# Nanobody replacements against the Prp protease

The target is Prp, a ribosomal processing cysteine protease from Spirochaetota.

Target sequence: MIQIRIQTKRNEFVLEVEGHAGLGKKGEDILCASVSGMVQMLELGLLALAGLSEKNIEKKDGFLKLHCFFNQESDVLLKTFILSAKVLERQNPEKIKVFQIEKTVKQ

Starting nanobody, numbered sequentially along the chain: QVQLVESGGGLVQAGGSLRLSCAASGFTIKIYDMYWYRQAPGKEREWVAAISDDGSLTEYADSVKGRFTISRDNAKNTVYLQMNSLKPEDTAVYYCYVLIEGDYWGQGTQVTVSA

Predicted complex (target, then binder):
Amino acid sequence: MIQIRIQTKRNEFVLEVEGHAGLGKKGEDILCASVSGMVQMLELGLLALAGLSEKNIEKKDGFLKLHCFFNQESDVLLKTFILSAKVLERQNPEKIKVFQIEKTVKQ
Amino acid sequence: QVQLVESGGGLVQAGGSLRLSCAASGFTIKIYDMYWYRQAPGKEREWVAAISDDGSLTEYADSVKGRFTISRDNAKNTVYLQMNSLKPEDTAVYYCYVLIEGDYWGQGTQVTVSA
């Protein structure tokens, strides 16, 4: 299962993506490739356009964790990523889970 | 209309246990992720635990990991929070939460942990 976990606070977010390298089952190769492409696009956009530092990225085969401050650019990039991920989740509910947590909320 | 009702709070000594329940009505929890939050006096409401719609994923705040367990019973339309090894720092009003097309909160249940 591909897991996409987003934890947000007022000024920052943590994104974790796991399982997107896959083991190569038919249909899962395409889904893993799609998620990997989305992750790469997000990572590059955050690095190049939104001020993310490489020191705030942990990356392994089939695993990405990043910690980014919210600004105008990172907010749009994260929202676009989540929208795309939720489309894939709806189409593949047994293979992808998007799990969102707002760590502190106003009443 | 969506309604969440928490119960099971109370006064307990440090090291004790409580089980909170969140009874949902007006919707089925079956297709929604469910959450517990808590709020101590003068502090922001903070996330405690989350459980996915099918129960396959659970996440916990670092301060409660290993002590609290979130669970769901879709047939009873109810979410639970088992709180073990309670500490005075766990003293708060505990809230059940769901996002459907808007934010829905329960009324909260008070948990007080005495030294």

Every structure and every effect on binding described here is computed from models, and none has been tested in the laboratory.

## CDR2 beside the 96–102 strand

The first variant carries Ala50→Pro and Ser52→Gln, both in CDR2, with the starting design as the template. Predicted affinity falls steeply, and the template stays unchanged. In the template, Ala50 sits against the target's Phe99 and Ile101, while Ser52 only grazes Lys97 and Phe99. With both replacements the model no longer places the nanobody reliably, so the new contacts are unknown. Proline's rigid ring may disturb the loop, though the pair doesn't show which replacement does the harm.

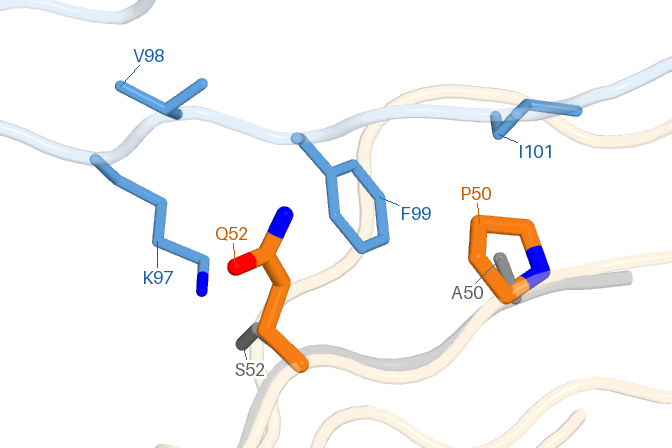
Ala50→Pro and Ser52→Gln laid onto the template's pose, with old side chains gray, new ones orange, and the target's Lys97, Val98, Phe99 and Ile101 blue. In every panel, a dashed line is a polar contact in that particular model; a bond that most other predictions lack is treated as absent in the text.

Next come Asp54→Tyr and Glu59→Leu, again in CDR2. Computed binding goes up, and both replacements enter the template. The contacts don't explain why. Glu59 gives up a salt bridge with the target's Arg5 and its contact with Phe99 and Ile101; Leu59 keeps only the contact with Arg5. Tyr54, like Asp54 before it, has no lasting contact. Nearby, Leu57 now reaches Met1, but Asp33 and Ala50 lose Phe99, and Tyr35 loses its side-chain hydrogen bond to the backbone of Gln100.

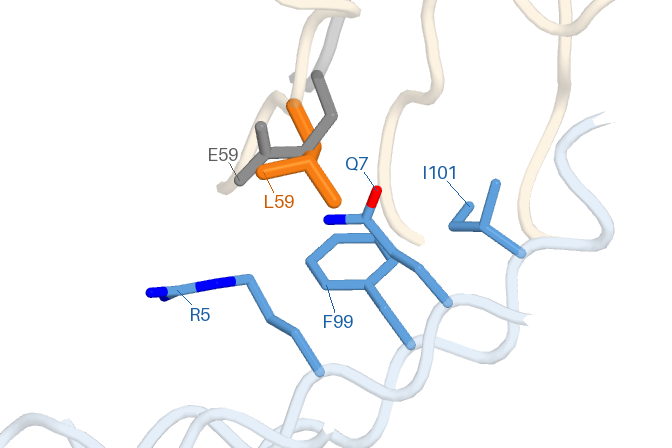
Glu59→Leu near the target's Arg5, Gln7, Phe99 and Ile101.

## CDR1 and CDR2 side by side

Tyr35→Leu in CDR1 is paired with Asp53→Tyr in CDR2. This variant is expected to be a far weaker binder, and the template stands. There, Tyr35 lies against the target's Ile101 and Asp53 forms a salt bridge with Lys97. The variant has no dependable predicted position. A likely part of the problem is that tyrosine, being uncharged, can't replace the aspartate's salt bridge with the lysine.

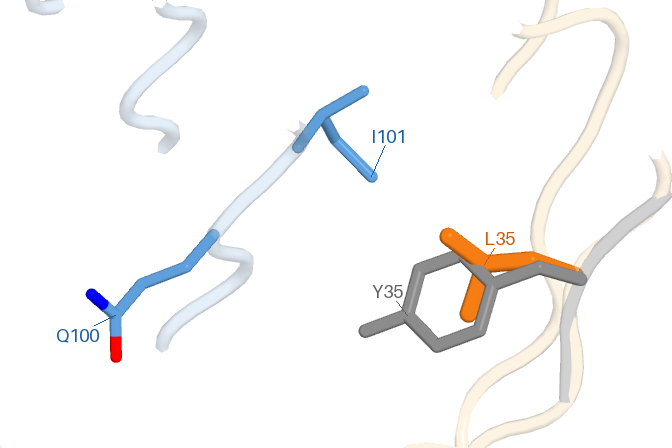
Tyr35→Leu laid onto the template's pose, near the target's Gln100 and Ile101.

Another variant combines Tyr35→Thr with Ala50→Tyr. Its predicted affinity falls by a large margin, so neither replacement is kept. In the template, Tyr35 rests on the target's Ile101, and Ala50 lightly touches Phe99 and Ile101. The model doesn't settle on an interface for the variant. Size offers a plausible reason: threonine is much smaller than tyrosine, and Tyr50 is far bulkier than the alanine it replaces.

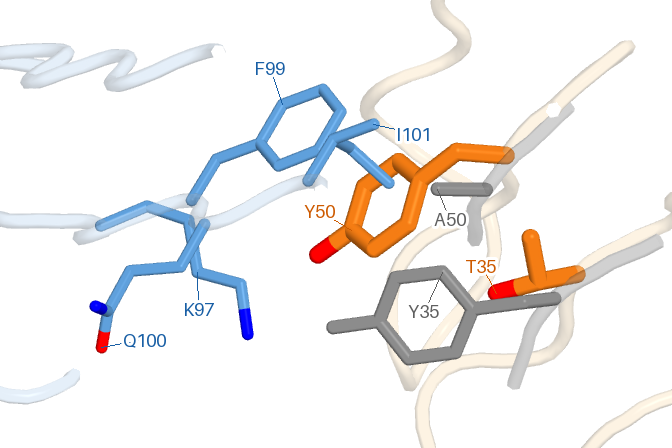
Tyr35→Thr and Ala50→Tyr near the target's Lys97, Phe99, Gln100 and Ile101.

## The 57 and 59 end of CDR2

Leu57→Ser arrives with Leu59→Glu, which restores the starting residue at position 59. Computed binding goes down, though less drastically than in the variants with no settled pose, and the template is retained. Glu59 recovers its salt bridge with the target's Arg5 and touches Phe99 and Ile101. Asp33, Tyr35 and Ala50 also regain earlier contacts. Against this, Leu57 had covered Met1, Gln3, Lys97 and Phe99, whereas Ser57 has only a hydrogen bond with Gln3. That lost nonpolar surface may outweigh the gains.

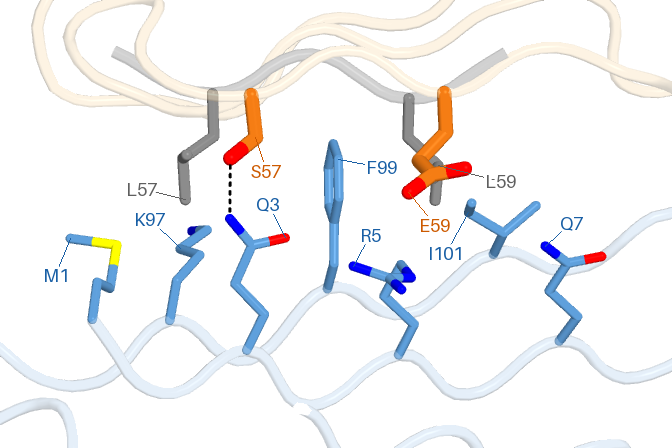
Leu57→Ser and Leu59→Glu near the target's Met1, Gln3, Arg5, Gln7, Lys97, Phe99 and Ile101.

With Asp33→Ser in CDR1 and Leu59→Ala in CDR2, the variant is expected to bind far more weakly. The template remains as it was. Its Asp33 forms a salt bridge with the target's Lys97, and its Leu59 lies against Arg5. No trustworthy pose emerges after replacement. Serine has no charge to offer Lys97, a reasonable explanation for some of the loss, but the smaller Ala59 could also contribute.

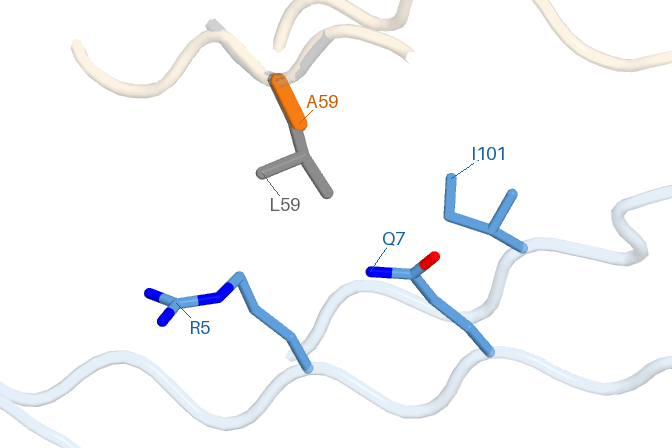
Leu59→Ala laid onto the template's pose, near the target's Arg5, Gln7 and Ile101.

Ser52→Arg and Leu57→Phe both change CDR2. Predicted affinity falls sharply, and both are set aside. The template's Ser52 sits beside the target's Lys97 and Phe99; Leu57 spans Met1, Gln3, Lys97 and Phe99. How the variant would dock is unclear. Arg52 would bring positive charge toward a lysine, which is probably unfavorable, while the larger Phe57 may also fit poorly.

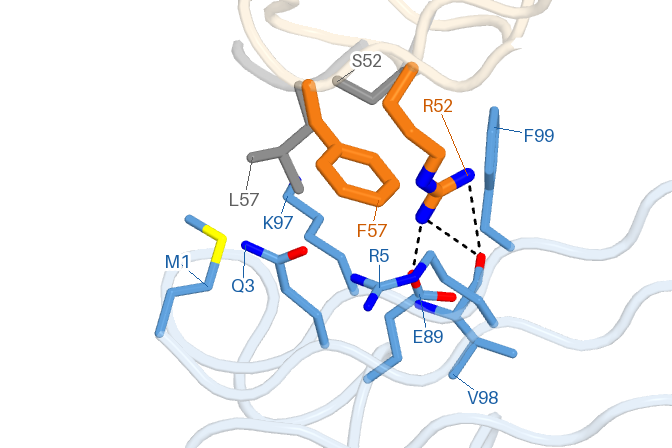
Ser52→Arg and Leu57→Phe near the target's Met1, Gln3, Arg5, Glu89, Lys97, Val98 and Phe99.

## Around Lys97 and Gln100

Two CDR1 replacements, Asp33→Ile and Tyr35→Gln, come together. Computed binding goes down a long way, leaving the template in place. Asp33 has its salt bridge with the target's Lys97, and Tyr35 its contact with Ile101. The variant yields no reliable interface. Isoleucine can't form the salt bridge, and glutamine lacks tyrosine's aromatic ring; either change could plausibly matter.

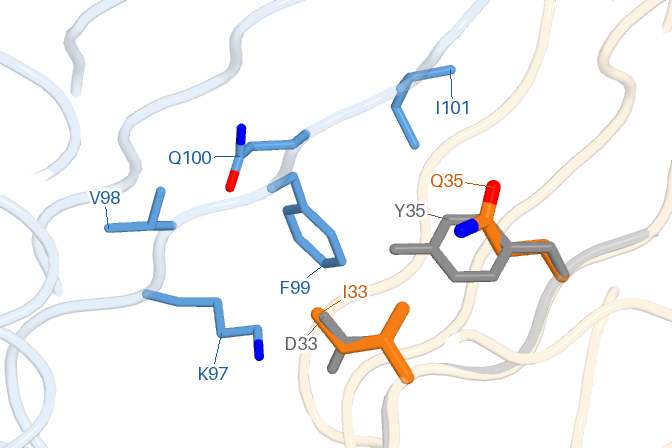
Asp33→Ile and Tyr35→Gln laid onto the template's pose, near the target's Lys97, Val98, Phe99, Gln100 and Ile101.

Asp33→Gly in CDR1 and Ser52→Gly in CDR2 follow. This variant, too, is expected to be a much weaker binder, and the template doesn't change. Asp33 pairs with the target's Lys97, while Ser52 rests against Lys97 and Phe99. The model finds no convincing placement for the variant. Glycine has no side chain to make either interaction, which probably contributes.

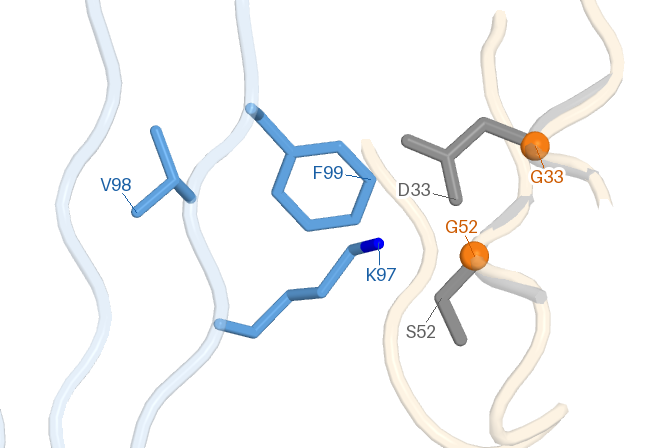
Asp33→Gly and Ser52→Gly laid onto the template's pose, near the target's Lys97, Val98 and Phe99.

Tyr35→Thr and Ser52→Arg now appear in one variant. Predicted affinity falls heavily, and the template is kept. Tyr35 contacts the target's Ile101; Ser52 contacts Lys97 and Phe99. Again the docked arrangement is uncertain. Arginine's positive charge near Lys97 remains a plausible liability, as does the loss of tyrosine's broad ring, but this pairing can't separate them.

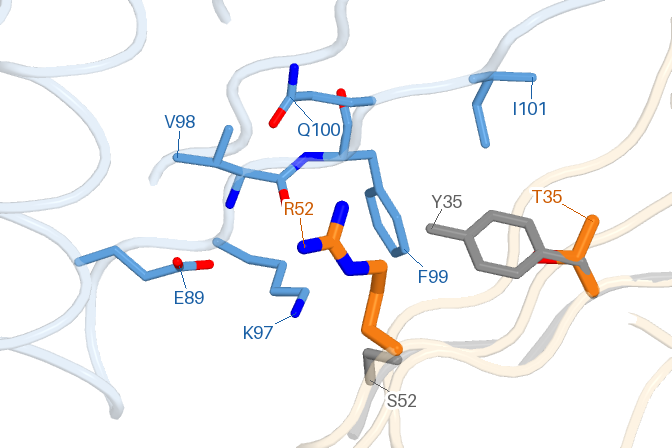
Tyr35→Thr and Ser52→Arg laid onto the template's pose, near the target's Glu89, Lys97, Val98, Phe99, Gln100 and Ile101.

## CDR2 from 50 to 59, with Asp33

The next variant has Ala50→Gly and Leu59→Phe in CDR2. Computed binding goes down, a plain loss rather than a collapse, and the template is unchanged. Ala50's light touch on the target's Phe99 and Ile101 disappears with glycine. Phe59, however, reaches Arg5, Gln7 and Ile101, where Leu59 has only Arg5. More contact at position 59 therefore doesn't bring stronger predicted binding, and the contacts alone don't explain the result.

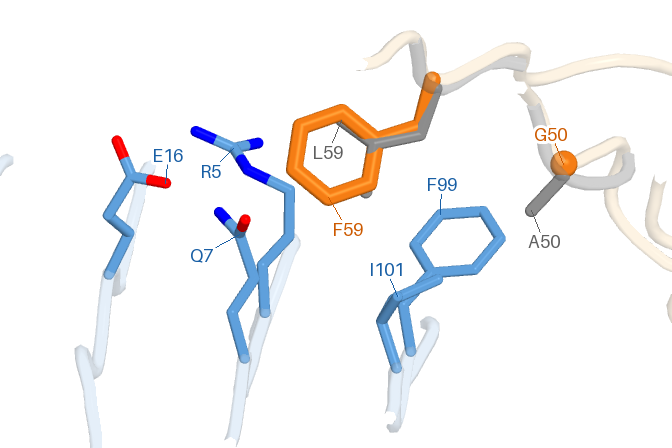
Ala50→Gly and Leu59→Phe near the target's Arg5, Gln7, Glu16, Phe99 and Ile101.

Asp33→Lys joins Ser52→Asn. The variant is expected to be a far weaker binder, so the template carries on without them. Asp33 provides a negative partner for the target's Lys97, and Ser52 sits against Lys97 and Phe99. The predicted complex is too uncertain to read new contacts. Lys33 would replace attraction with like charge, a likely source of trouble; the effect of Asn52 alone is unknown.

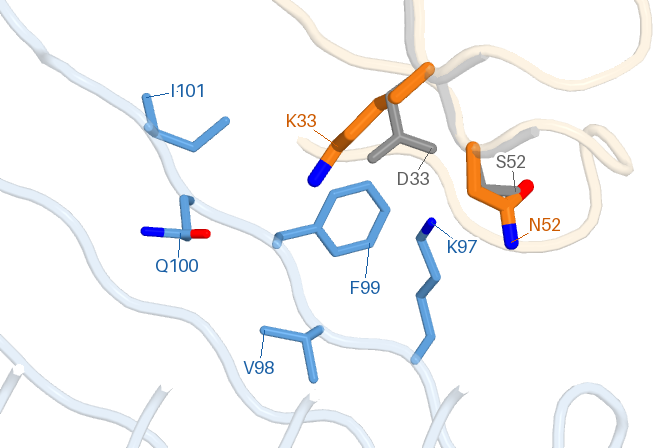
Asp33→Lys and Ser52→Asn laid onto the template's pose, near the target's Lys97, Val98, Phe99, Gln100 and Ile101.

Ile51→Gln and Leu59→Ala are both in CDR2. Predicted affinity falls greatly, and neither replacement is carried forward. Ile51 just brushes the target's Phe99, a touch that Gln51 doesn't keep. Leu59 lies against Arg5, whereas Ala59 only skims Arg5 and Phe99. Tyr35 also loses Ile101. The weaker contact at 59 fits alanine's smaller size, but these modest changes may not account for so large a drop.

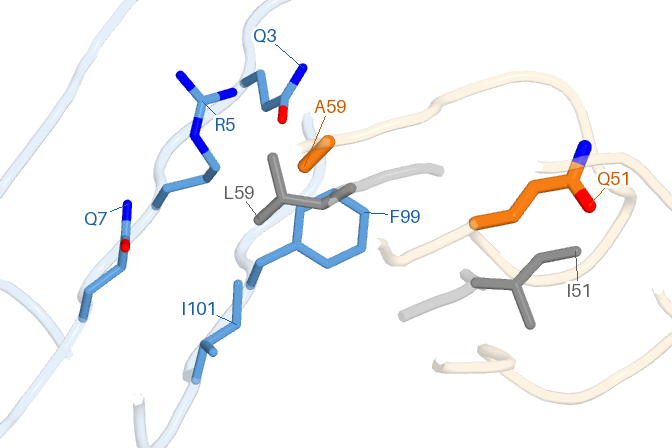
Ile51→Gln and Leu59→Ala near the target's Gln3, Arg5, Gln7, Phe99 and Ile101.

Asp33→Tyr is combined with Leu59→Thr. Computed binding goes down strongly, and the template stays. It has Asp33 paired with the target's Lys97 and Leu59 against Arg5. For the variant, the model gives no firm interface. Tyr33 lacks the negative charge that pairs with Lys97, a probable weakness, while Thr59 offers less nonpolar surface than leucine.

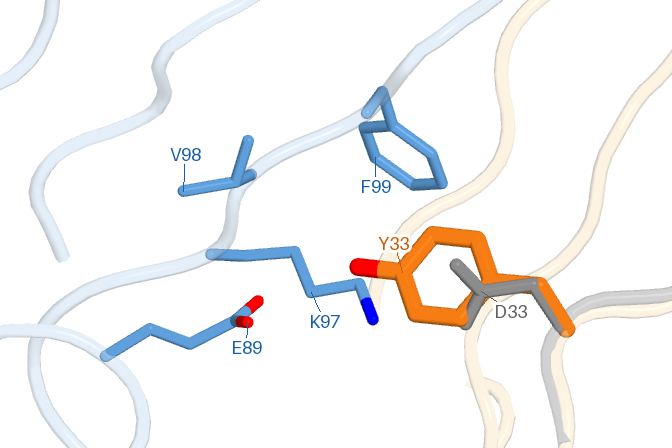
Asp33→Tyr laid onto the template's pose, near the target's Glu89, Lys97, Val98 and Phe99.

## Loop residues 31, 51, 57 and 59

Ile31→Tyr in CDR1 comes with Leu57→Ile in CDR2. Predicted affinity rises, and both replacements join the template. Neither residue at 31 has a lasting contact. Ile57 keeps the target's Gln3, Lys97 and Phe99 but releases Met1. Tyr54, already in the template, now meets Met1 and Glu94, while Tyr35 loses Ile101. The new Tyr54 contacts may help, but neither replacement can claim the gain alone.

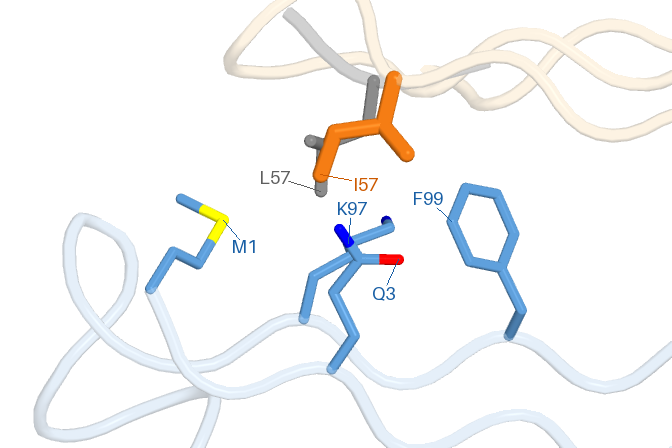
Leu57→Ile near the target's Met1, Gln3, Lys97 and Phe99.

Ile51→Lys and Leu59→Glu again alter CDR2. This variant is expected to be a stronger binder, and both replacements are adopted. Lys51 merely grazes the target's Phe99. Glu59 keeps Ile101 but loses Arg5 and Phe99, and lies near Glu16, whose like charge should be unfavorable. Elsewhere, Asp33 regains Phe99, and Tyr35 regains both Ile101 and its side-chain hydrogen bond to the backbone of Gln100; Ser52 loses Lys97. The recovered CDR1 contacts may explain the gain.

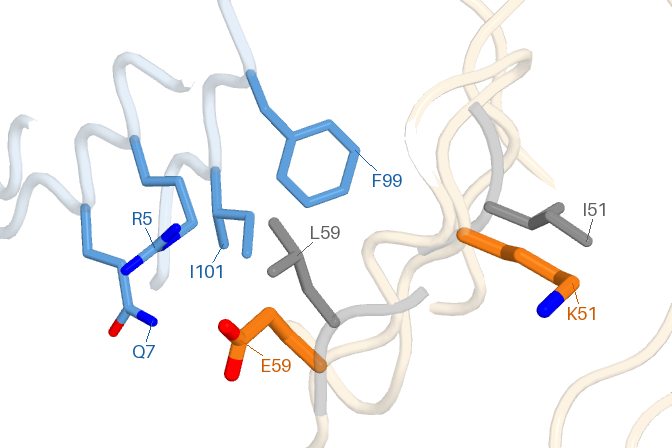
Ile51→Lys and Leu59→Glu near the target's Arg5, Gln7, Phe99 and Ile101.

This last variant is the overall best, predicted to bind far more strongly than the starting design. It differs from the start by Ile31→Tyr, Ile51→Lys, Asp54→Tyr and Leu57→Ile; position 59 is glutamate again.

Final nanobody: QVQLVESGGGLVQAGGSLRLSCAASGFTIKYYDMYWYRQAPGKEREWVAAKSDYGSITEYADSVKGRFTISRDNAKNTVYLQMNSLKPEDTAVYYCYVLIEGDYWGQGTQVTVSA

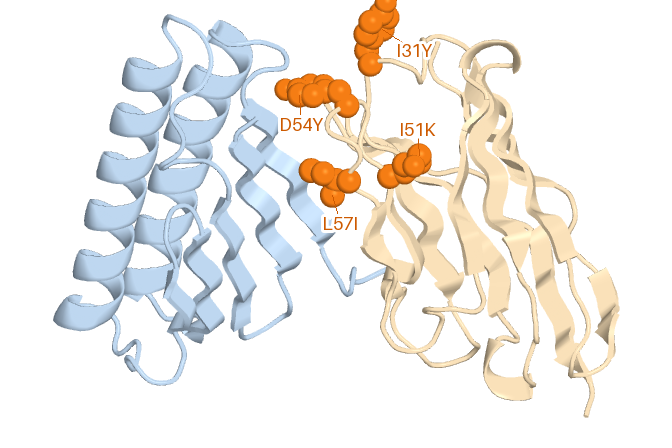
The whole final complex, with the target pale blue, the nanobody pale orange, and side chains that differ from the start shown as orange spheres.

## What this target wants from a binder

The predictions favor a negative side chain at position 33, facing the target's Lys97. Serine, isoleucine, glycine, lysine and tyrosine there all accompany large losses, though always alongside another replacement. Asp53 also pairs with Lys97; its only replacement, tyrosine, appears in a failed pair.

Position 35 favors tyrosine, which can lie against Ile101 and hydrogen-bond to the backbone of Gln100. Position 50 favors small alanine over proline, tyrosine or glycine, and position 52 favors serine over glutamine, arginine, glycine or asparagine. These preferences also come from paired replacements.

At position 57, a medium-sized aliphatic residue suits the patch formed by Gln3, Lys97 and Phe99; serine and phenylalanine accompany losses. Tyr54 finally reaches Met1, Glu94, Ile96 and Lys97, and its side chain hydrogen-bonds to the backbone of Ile96. Position 59 is less clear: leucine and glutamate each occur in improved variants, while alanine, threonine and phenylalanine don't. The benefits of Tyr31 and Lys51 also remain unisolated.

The framework contributes Glu44, paired with Arg10, and Tyr37, Arg45, Trp47 and Trp105 along the target's 101–107 stretch. None was varied, so keeping them is the cautious choice. Above all, the predictions advise against placing positive charge beside Lys97 or giving up the Asp33 and Tyr35 contacts for extra bulk elsewhere.